# Redesigning a Nanobody Interface on a DUF2577 Domain Protein

The target was a DUF2577 domain-containing protein from Paenibacillaceae, and the sequence shown may be one domain of it. DUF stands for "domain of unknown function". The binder was a nanobody, a single-domain antibody of 116 residues. Every structure described here, and every gain or loss in binding, is a computational estimate and not a laboratory measurement.

Target sequence: MALLIEGGPVSQFKALVREIGHNKDVDIEFATILAPLPDIRIKIDNMPIELDADDVTVCEHLRDHKREVTINGGEVVEMTVMSPIKAGDRVAVAMYADNQGYLVIDRI

Starting nanobody sequence: EVQLQASGGGLVQAGGSLRLSCAASRSLDNPFRMGWYRQAPGKQRELVASIFSVGITKYPDSVKGRFAISRDNAENTVYLQMNSLKPEDTAVYYCNTKLITGERFWGQGTQVTVSS

Computed backbone of the complex, before any changes:
Amino acid sequence: MALLIEGGPVSQFKALVREIGHNKDVDIEFATILAPLPDIRIKIDNMPIELDADDVTVCEHLRDHKREVTINGGEVVEMTVMSPIKAGDRVAVAMYADNQGYLVIDRI
Amino acid sequence: EVQLQASGGGLVQAGGSLRLSCAASRSLDNPFRMGWYRQAPGKQRELVASIFSVGITKYPDSVKGRFAISRDNAENTVYLQMNSLKPEDTAVYYCNTKLITGERFWGQGTQVTVSS
């Protein structure tokens, strides 16, 4: 029991990020969506500046995009997937390049 | 007060190139991001290139591989090299700076017209 707790998932994730990014600052931070796409605004916890659509990159799966799908094993059809992002959503954000790069990874 | 001056626009045939420049009237304190935007008649202004203070650049898919943003060592001038221009690139181009305080400054626009 105690051995798993000494390296819990969050602690192990932090160690991995530090190991692979020791020559580059990469942090995972949490943020709140203040306004959805396309004029997205986010507020990263404890960061004084709000980030706008021009400051961030949003992962493809969180944006409007198209997928080929089948329904109940039928013919392949094209589905337009709408962005699920809403104001108030919590998201994980990767901060890199001396806190000048911001990638919205996923909702949490 | 900081003034941004964009220049270098003009008329060019499709496939051609243009280089825009944006000069600040004085050194900017604590820039966060500098960028180029464009606005065609009846459309919303859109970002076409950005450069962050550490040199990270970003481009939308519509111009990726054709446009390149850069800046000089004094950080007072930002350039936009536009290659392989298409009629769809016709717009007024603006430059913009965002400071770490969140304050934004806009330049006057320069017209780019790409004929087929």

Residues are numbered sequentially along each chain shown, not by an antibody numbering scheme.

The site on the target had two parts. One was a stretch from Pro48 to Thr57, rich in acidic residues (Glu50, Asp52, Asp54, Asp55) but also carrying the hydrophobic Ile49 and Leu51. The other ran from Tyr96 to Tyr102 and included Ala97 and Gln100.

In the starting model, the binder's Arg33 (CDR1) and Lys98 (CDR3) each formed salt bridges with target Asp52 and Asp55, and Arg104 (CDR3) formed another with Asp52. Phe32 (CDR1) lay against Leu51, Asp55, Gln100 and Tyr102. The CDR2 loop, residues 52 to 58, covered Ala97 and Gln100 and reached Thr57. Two framework residues, Tyr37 and Leu47, rested on Asp54.

Each design below was compared with the template, meaning the best design reached up to that point.

1. The first design combined leucine in place of Ile56 with serine in place of Gly102. In the template, Ile56 (CDR2) packed on target Ala97, while Gly102 (CDR3) only grazed Ile49. Scoring of the pair against the target placed it above the template in predicted binding, and it became the new template. Leu56 kept the packing on Ala97, and the side chain of Ser102 formed a hydrogen bond to the backbone of Glu50. Serine has a hydroxyl group that glycine lacks, which may have contributed, but the pair does not show which mutation mattered.

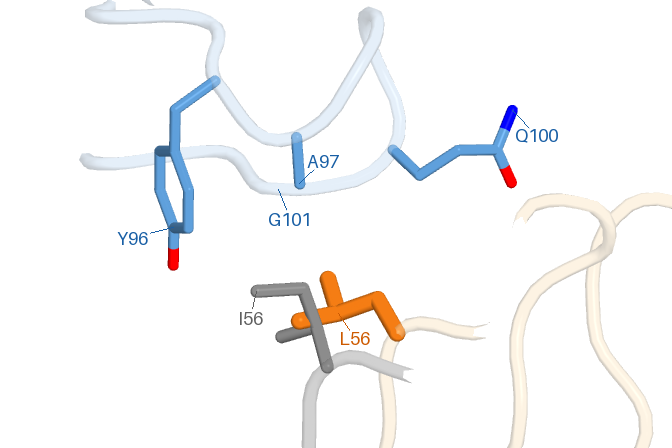
Leucine (orange) in place of Ile56 (gray) on the binder, with target residues Tyr96, Ala97, Gln100 and Gly101 in blue. The close-ups each come from a single predicted structure, whose polar contacts are dashed; a bond that most other predictions lack is treated as absent in the text.

2. The next design carried arginine in place of Phe52 and tyrosine in place of Arg104. Phe52 (CDR2) had packed on Gln100, and Arg104 had held its salt bridge with Asp52. Binding was evaluated computationally for the double mutant, which was predicted to help binding, and it became the template. Arg52 still packed on Gln100 and added a side-chain hydrogen bond to that residue's backbone. Tyr104 exchanged the salt bridge for a hydrogen bond to Asp52. Leu56 also gained packing on Tyr96, and the hydrogen bonds of Lys58 shifted among nearby backbone positions. The new polar contact of Arg52 is a plausible source of the gain, though the two mutations were not separated.

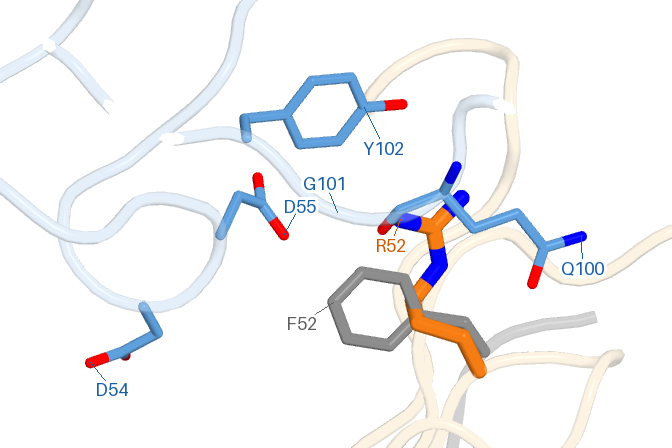
Arginine in place of Phe52 on the binder, with target residues Asp54, Asp55, Gln100, Gly101 and Tyr102.

3. A single mutation followed: alanine in place of Arg33. This arginine formed salt bridges with Asp52 and Asp55. The variant was annotated as strongly affinity-lowering by prediction, and the template was retained. With Ala33, the model no longer settled on a reliable placement of the binder. Alanine is small and uncharged, so the likely reason is that nothing replaced the arginine's ionic contacts with the two aspartates.

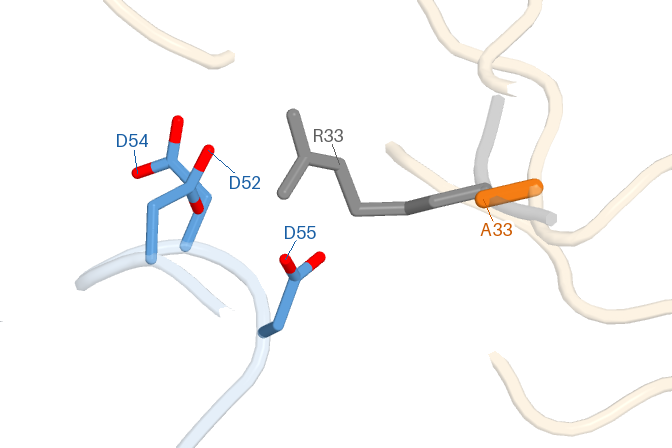
Alanine in place of Arg33 on the binder, with target residues Asp52, Asp54 and Asp55.

4. Lysine in place of Arg33 was then combined with alanine in place of Leu56. Arg33 made the same two salt bridges, and Leu56 packed on Tyr96 and Ala97. It would seem from the modelling that this pair left affinity for the target much lower, so the template stood. Again no dependable arrangement of the complex emerged. Lysine keeps the positive charge, so charge at position 33 was not enough to rescue this design. Whether the fault lay with lysine, with the loss of leucine's bulk at position 56, or with both remains open.

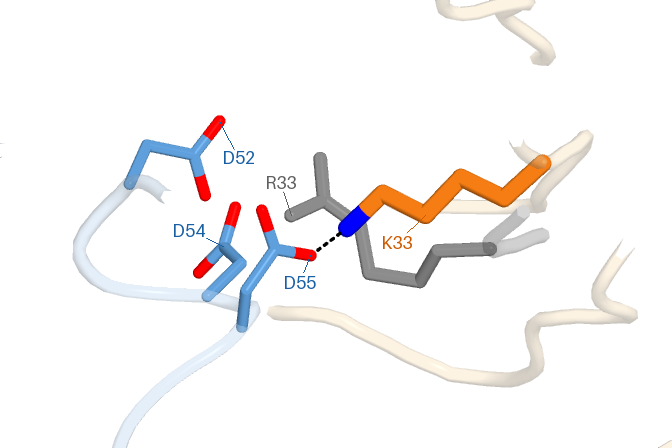
Lysine in place of Arg33 on the binder, with target residues Asp52, Asp54 and Asp55.

5. The fifth design placed arginine at Ser53 and isoleucine at Tyr104. Ser53 (CDR2) had hydrogen-bonded to Gln100 through both its backbone and its side chain, and Tyr104 had hydrogen-bonded to Asp52. The double mutant was predicted to be detrimental to binding the target relative to the template, which stayed in place. Arg53 kept the backbone hydrogen bond and packed on Gln100, and Arg33 gained packing on Asp54, but Ile104 made only marginal contact with Asp52. Isoleucine's side chain cannot hydrogen-bond to an acid, which may account for part of the loss; the effect of Arg53 was not isolated.

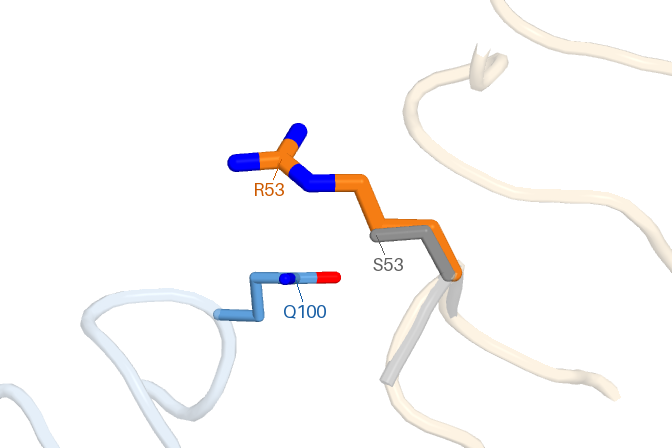
Arginine in place of Ser53 on the binder, with target residue Gln100.

6. Two CDR3 mutations came next: aspartate in place of Lys98 and lysine in place of Ile100. Lys98 packed on Ile49, hydrogen-bonded through its side chain to the backbone of Glu50, and formed salt bridges with Asp52 and Asp55. Ile100 only skimmed Ile49. Scoring against the target placed this design far below the template in predicted binding, and it was not carried forward. The model gave no trustworthy pose. A negative side chain at position 98 would be expected to repel the acidic residues that Lys98 had paired with, although the contribution of Lys100 cannot be excluded.

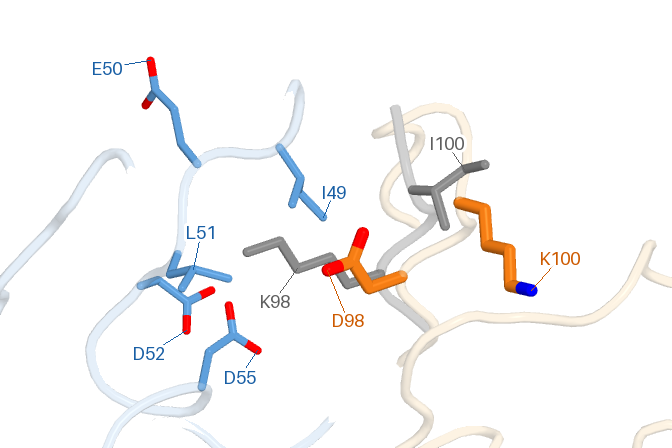
Aspartate in place of Lys98 and lysine in place of Ile100 on the binder, laid onto the template's pose, with target residues Ile49, Glu50, Leu51, Asp52 and Asp55.

7. Leucine in place of Phe32 was tested alone. Phe32 lay against Ile49, Leu51, Asp55 and Tyr102, bridging both parts of the site. Binding was evaluated in the model for this mutation, which was predicted to hurt binding severely, and the template was unchanged. Leu32 kept only its packing on Ile49. The smaller, non-aromatic side chain probably could not cover the area that phenylalanine had filled.

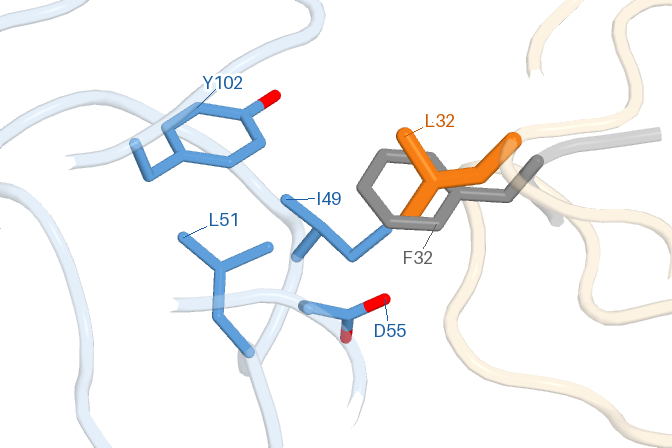
Leucine in place of Phe32 on the binder, with target residues Ile49, Leu51, Asp55 and Tyr102.

8. Another single mutation put leucine in place of Val54. Val54 (CDR2) packed on Gln100 and made a backbone hydrogen bond to it. The variant was annotated as affinity-enhancing by prediction and became the template. Leu54 preserved both contacts. Around it, Arg52 gained a hydrogen bond to Tyr102, and Gly55 and Leu56 gained backbone hydrogen bonds to Gln100, while Ser53 lost its hydrogen bonds to Gln100 and Leu56 its packing on Tyr96. Leucine's slightly larger hydrophobic side chain may have favored this rearrangement of the loop.

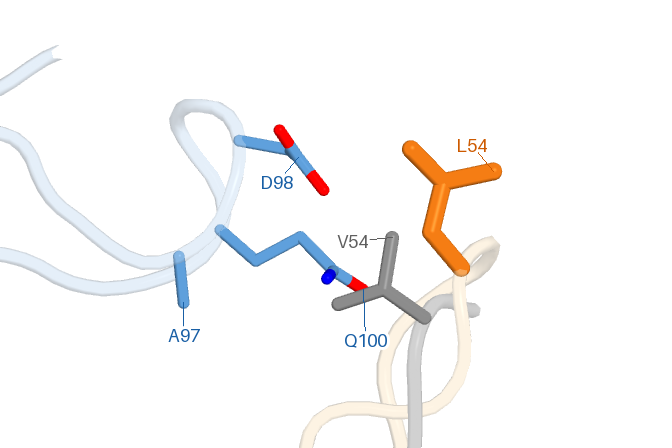
Leucine in place of Val54 on the binder, with target residues Ala97, Asp98 and Gln100.

9. The following design returned phenylalanine to position 52, in place of Arg52, and added asparagine in place of both Leu54 and Ser102. Arg52 had contacted Gln100 and Tyr102, Leu54 had held Gln100, and Ser102 had hydrogen-bonded to the backbone of Glu50. It would seem from the predictions that the triple mutant left affinity lower, and the template was kept. The binder shifted on the target. Phe52 now packed on Ile49, Leu51, Asp55 and Tyr102, while Phe32 lost its contacts with the first three. Asn54 hydrogen-bonded to Tyr102, and Asn102 kept the Glu50 hydrogen bond. One aromatic ring apparently displaced another, with no net benefit, but no single mutation can be blamed.

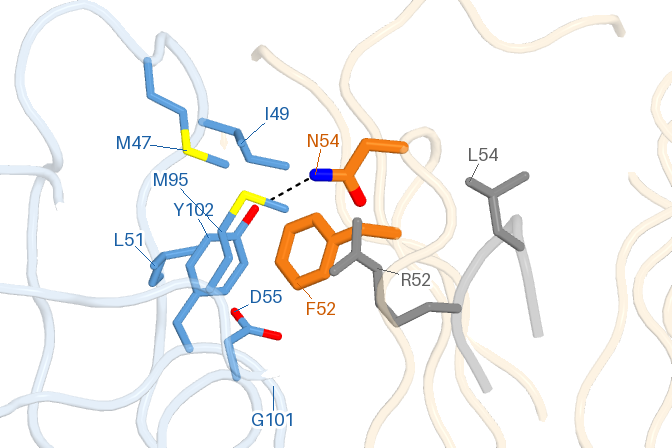
Phenylalanine in place of Arg52 and asparagine in place of Leu54 on the binder, with target residues Met47, Ile49, Leu51, Asp55, Met95, Gly101 and Tyr102.

10. Phenylalanine in place of Arg52 appeared again, this time with valine in place of Ser102. The template's Arg52 and Ser102 made the polar contacts just described. Relative to the template, the pair was predicted to be detrimental to binding, and the template remained. Phe52 packed on Gln100 but made no hydrogen bonds, and Val102 packed on Ile49 and Glu50 without the former hydrogen bond to the Glu50 backbone. Both replacements are hydrophobic, so lost polar contacts are a reasonable explanation, shared between the two positions.

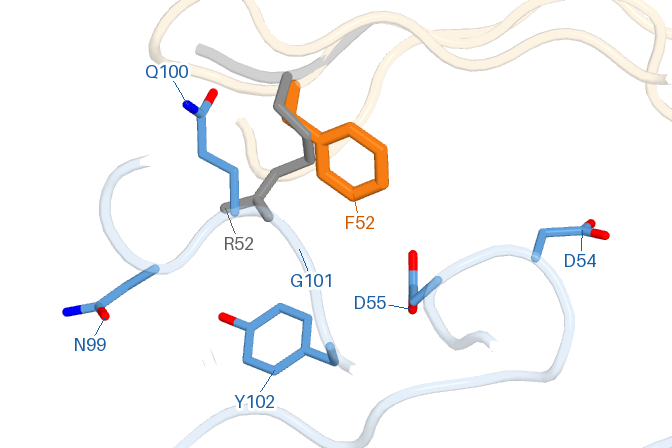
Phenylalanine in place of Arg52 on the binder, with target residues Asp54, Asp55, Asn99, Gln100, Gly101 and Tyr102.

11. Three mutations were then combined: aspartate in place of Ser53, tyrosine in place of Ile100, and glutamine in place of Tyr104. Ser53 and Ile100 had only brushed Gln100 and Ile49 respectively, and Tyr104 had hydrogen-bonded to Asp52. Scoring against the target placed the triple mutant above the template in predicted binding, and it became the new template. Asp53 and Tyr100 touched the same residues as lightly as before, and Gln104 preserved the hydrogen bond to Asp52. Glutamine's polar side chain fits that preserved contact, but the contacts do not explain the improvement itself.

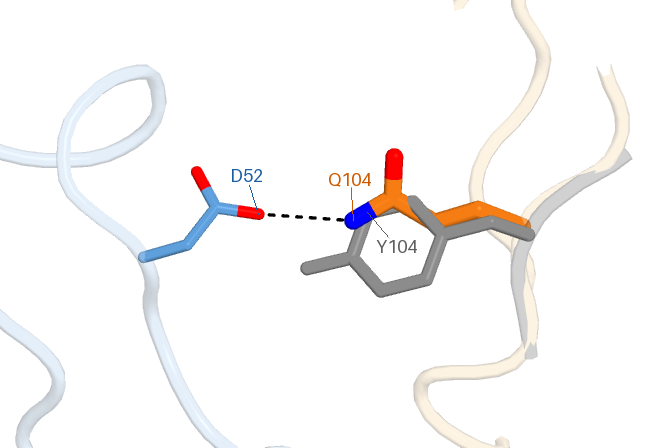
Glutamine in place of Tyr104 on the binder, with target residue Asp52.

12. The next design changed Asn30 to serine, Leu99 to alanine and Thr101 to aspartate. Asn30 (CDR1) and Thr101 (CDR3) had no steady contact with the target, and Leu99 (CDR3) merely grazed Ile49. Binding was evaluated computationally for the combination, which was predicted to hurt binding, and the template was retained. Ala99 lost the slight contact with Ile49, while Asp101 acquired one. Such small changes do not account for the decline.

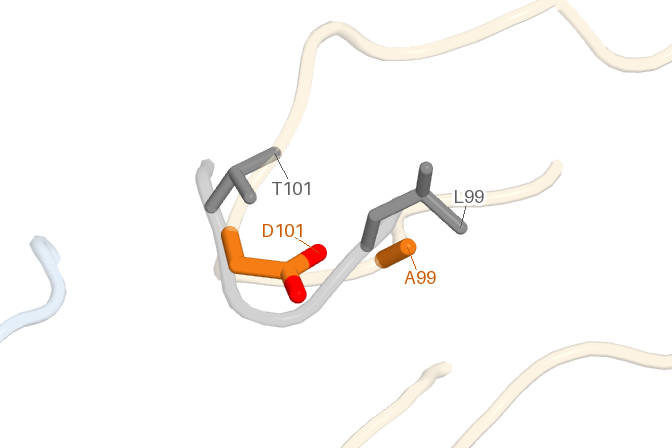
Alanine in place of Leu99 and aspartate in place of Thr101 on the binder, with no target residue close enough to be drawn.

13. Two of those mutations, serine in place of Asn30 and alanine in place of Leu99, were tested with Thr101 left intact. The template's contacts at these positions were as slight as before. The variant was annotated as strongly affinity-lowering by prediction, and the template stood. Ala99 still skimmed Ile49, but Phe32 lost its packing on Ile49, Leu51 and Asp55. That loss is consistent with the outcome, though the contacts do not show how the mutations caused it.

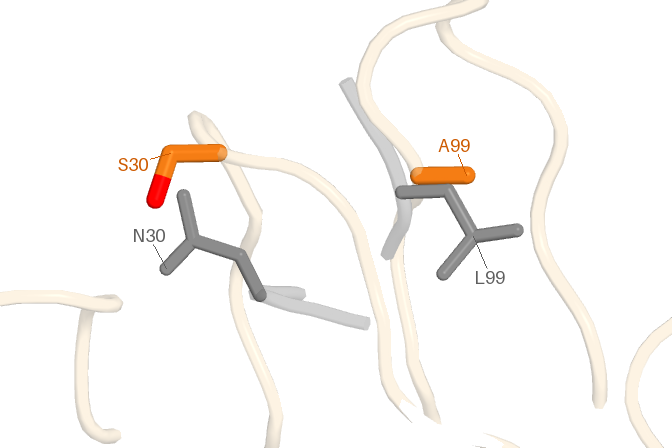
Alanine in place of Leu99 and serine in place of Asn30 on the binder, with no target residue close enough to be drawn.

14. Tyrosine was placed at both Leu54 and Lys58, and methionine at Lys98. Leu54 held Gln100, the side chain of Lys58 hydrogen-bonded to the backbone of Asp54 and Val56, and Lys98 kept its salt bridges with Asp52 and Asp55. It would seem from the modelling that the triple mutant left affinity much lower, and the template was unchanged. No convincing pose was obtained. Methionine is uncharged and cannot replace the salt bridges of Lys98, a likely factor, although the two tyrosines may also have contributed.

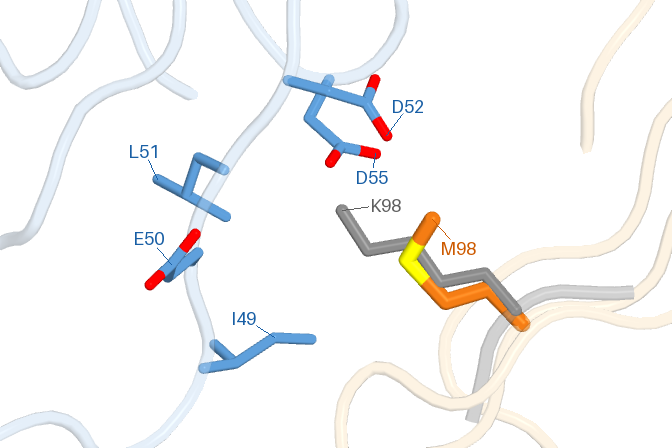
Methionine in place of Lys98 on the binder, laid onto the template's pose, with target residues Ile49, Glu50, Leu51, Asp52 and Asp55.

15. Asparagine then replaced both Arg33 and Tyr100. Arg33 still bridged Asp52 and Asp55, and Tyr100 touched Ile49 only lightly. Relative to the template, the pair was predicted to be strongly detrimental to binding, and the template was retained. Asn33 made no lasting contact, Asn100 grazed Pro48 and Ile49, and Gln104 lost its hydrogen bond to Asp52. Asparagine is polar but uncharged, so the missing salt bridges of Arg33 are the probable main cause, with the part played by position 100 unresolved.

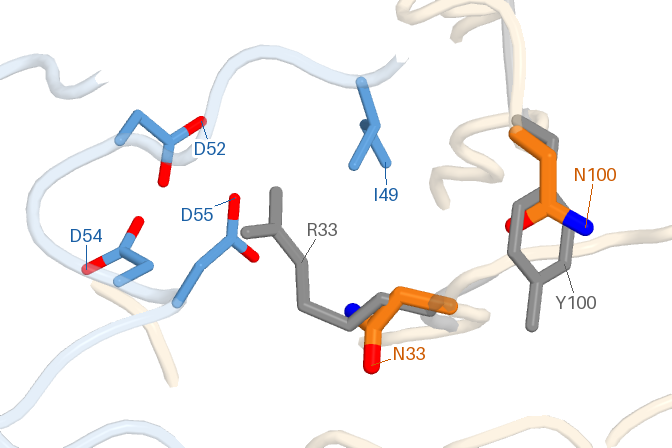
Asparagine in place of Arg33 and Tyr100 on the binder, with target residues Ile49, Asp52, Asp54 and Asp55.

16. Alanine in place of Leu99 was examined by itself. Leu99 did no more than graze Ile49. Scoring of this mutation against the target placed it level with the template in predicted binding, and the template was not replaced. Ala99 made the same marginal contact. Since leucine had contributed little there, shortening it probably cost little.

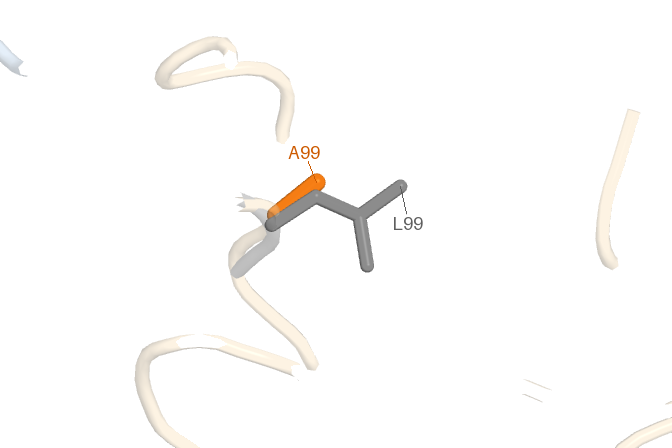
Alanine in place of Leu99 on the binder, with no target residue close enough to be drawn.

The best design overall was therefore the one reached with Asp53, Tyr100 and Gln104. It also carried Arg52, Leu54, Leu56 and Ser102, and its predicted binding was far better than that of the starting nanobody.

Final nanobody sequence: EVQLQASGGGLVQAGGSLRLSCAASRSLDNPFRMGWYRQAPGKQRELVASIRDLGLTKYPDSVKGRFAISRDNAENTVYLQMNSLKPEDTAVYYCNTKLYTSEQFWGQGTQVTVSS

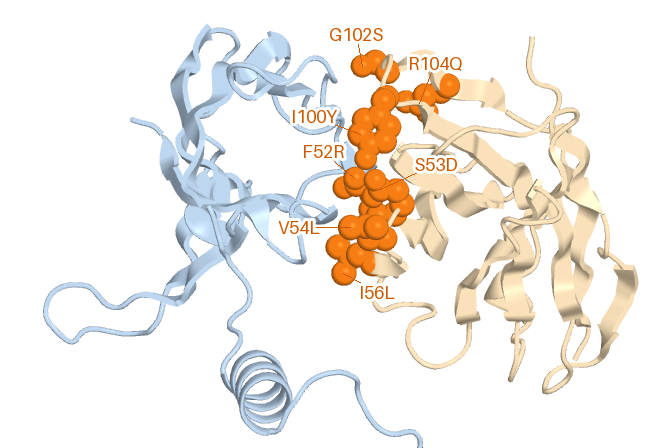
The whole final complex, with the target in pale blue, the binder in pale orange and the side chains that differ from the start shown as orange spheres.

The predictions favor a binder that answers the target's acidic stretch with positive charge. Position 33 calls for arginine: alanine alone was predicted to be very harmful, and lysine and asparagine fell far short in combined designs. Lysine at position 98 appears similarly important for Asp52 and Asp55, although aspartate and methionine were tried there only alongside other mutations. Positive charge was not needed everywhere, since at position 104 tyrosine and then glutamine, both able to hydrogen-bond to Asp52, replaced arginine in improved designs, whereas isoleucine appeared in a weaker one.

The hydrophobic part of the site favors a large aromatic side chain at position 32, where leucine alone was predicted to be much worse than phenylalanine. In CDR2, leucine at position 54 was favored over valine in a direct test. Leucine at 56, arginine at 52 and lysine at 58 are supported by combined designs only. Phenylalanine at 52 accompanied two predicted declines. Serine at 102 is a reasonable choice for reaching the backbone of Glu50, again without isolated proof.

Position 99 tolerated alanine, so the large predicted loss when serine at 30 was added points to that serine, or to the pair together, and argues for leaving Asn30 alone. The separate effects of Asp53 and Tyr100 remain unknown. Above all, the predictions advise against removing the charge of Arg33, trimming Phe32, or placing a negative or purely hydrophobic side chain at position 98.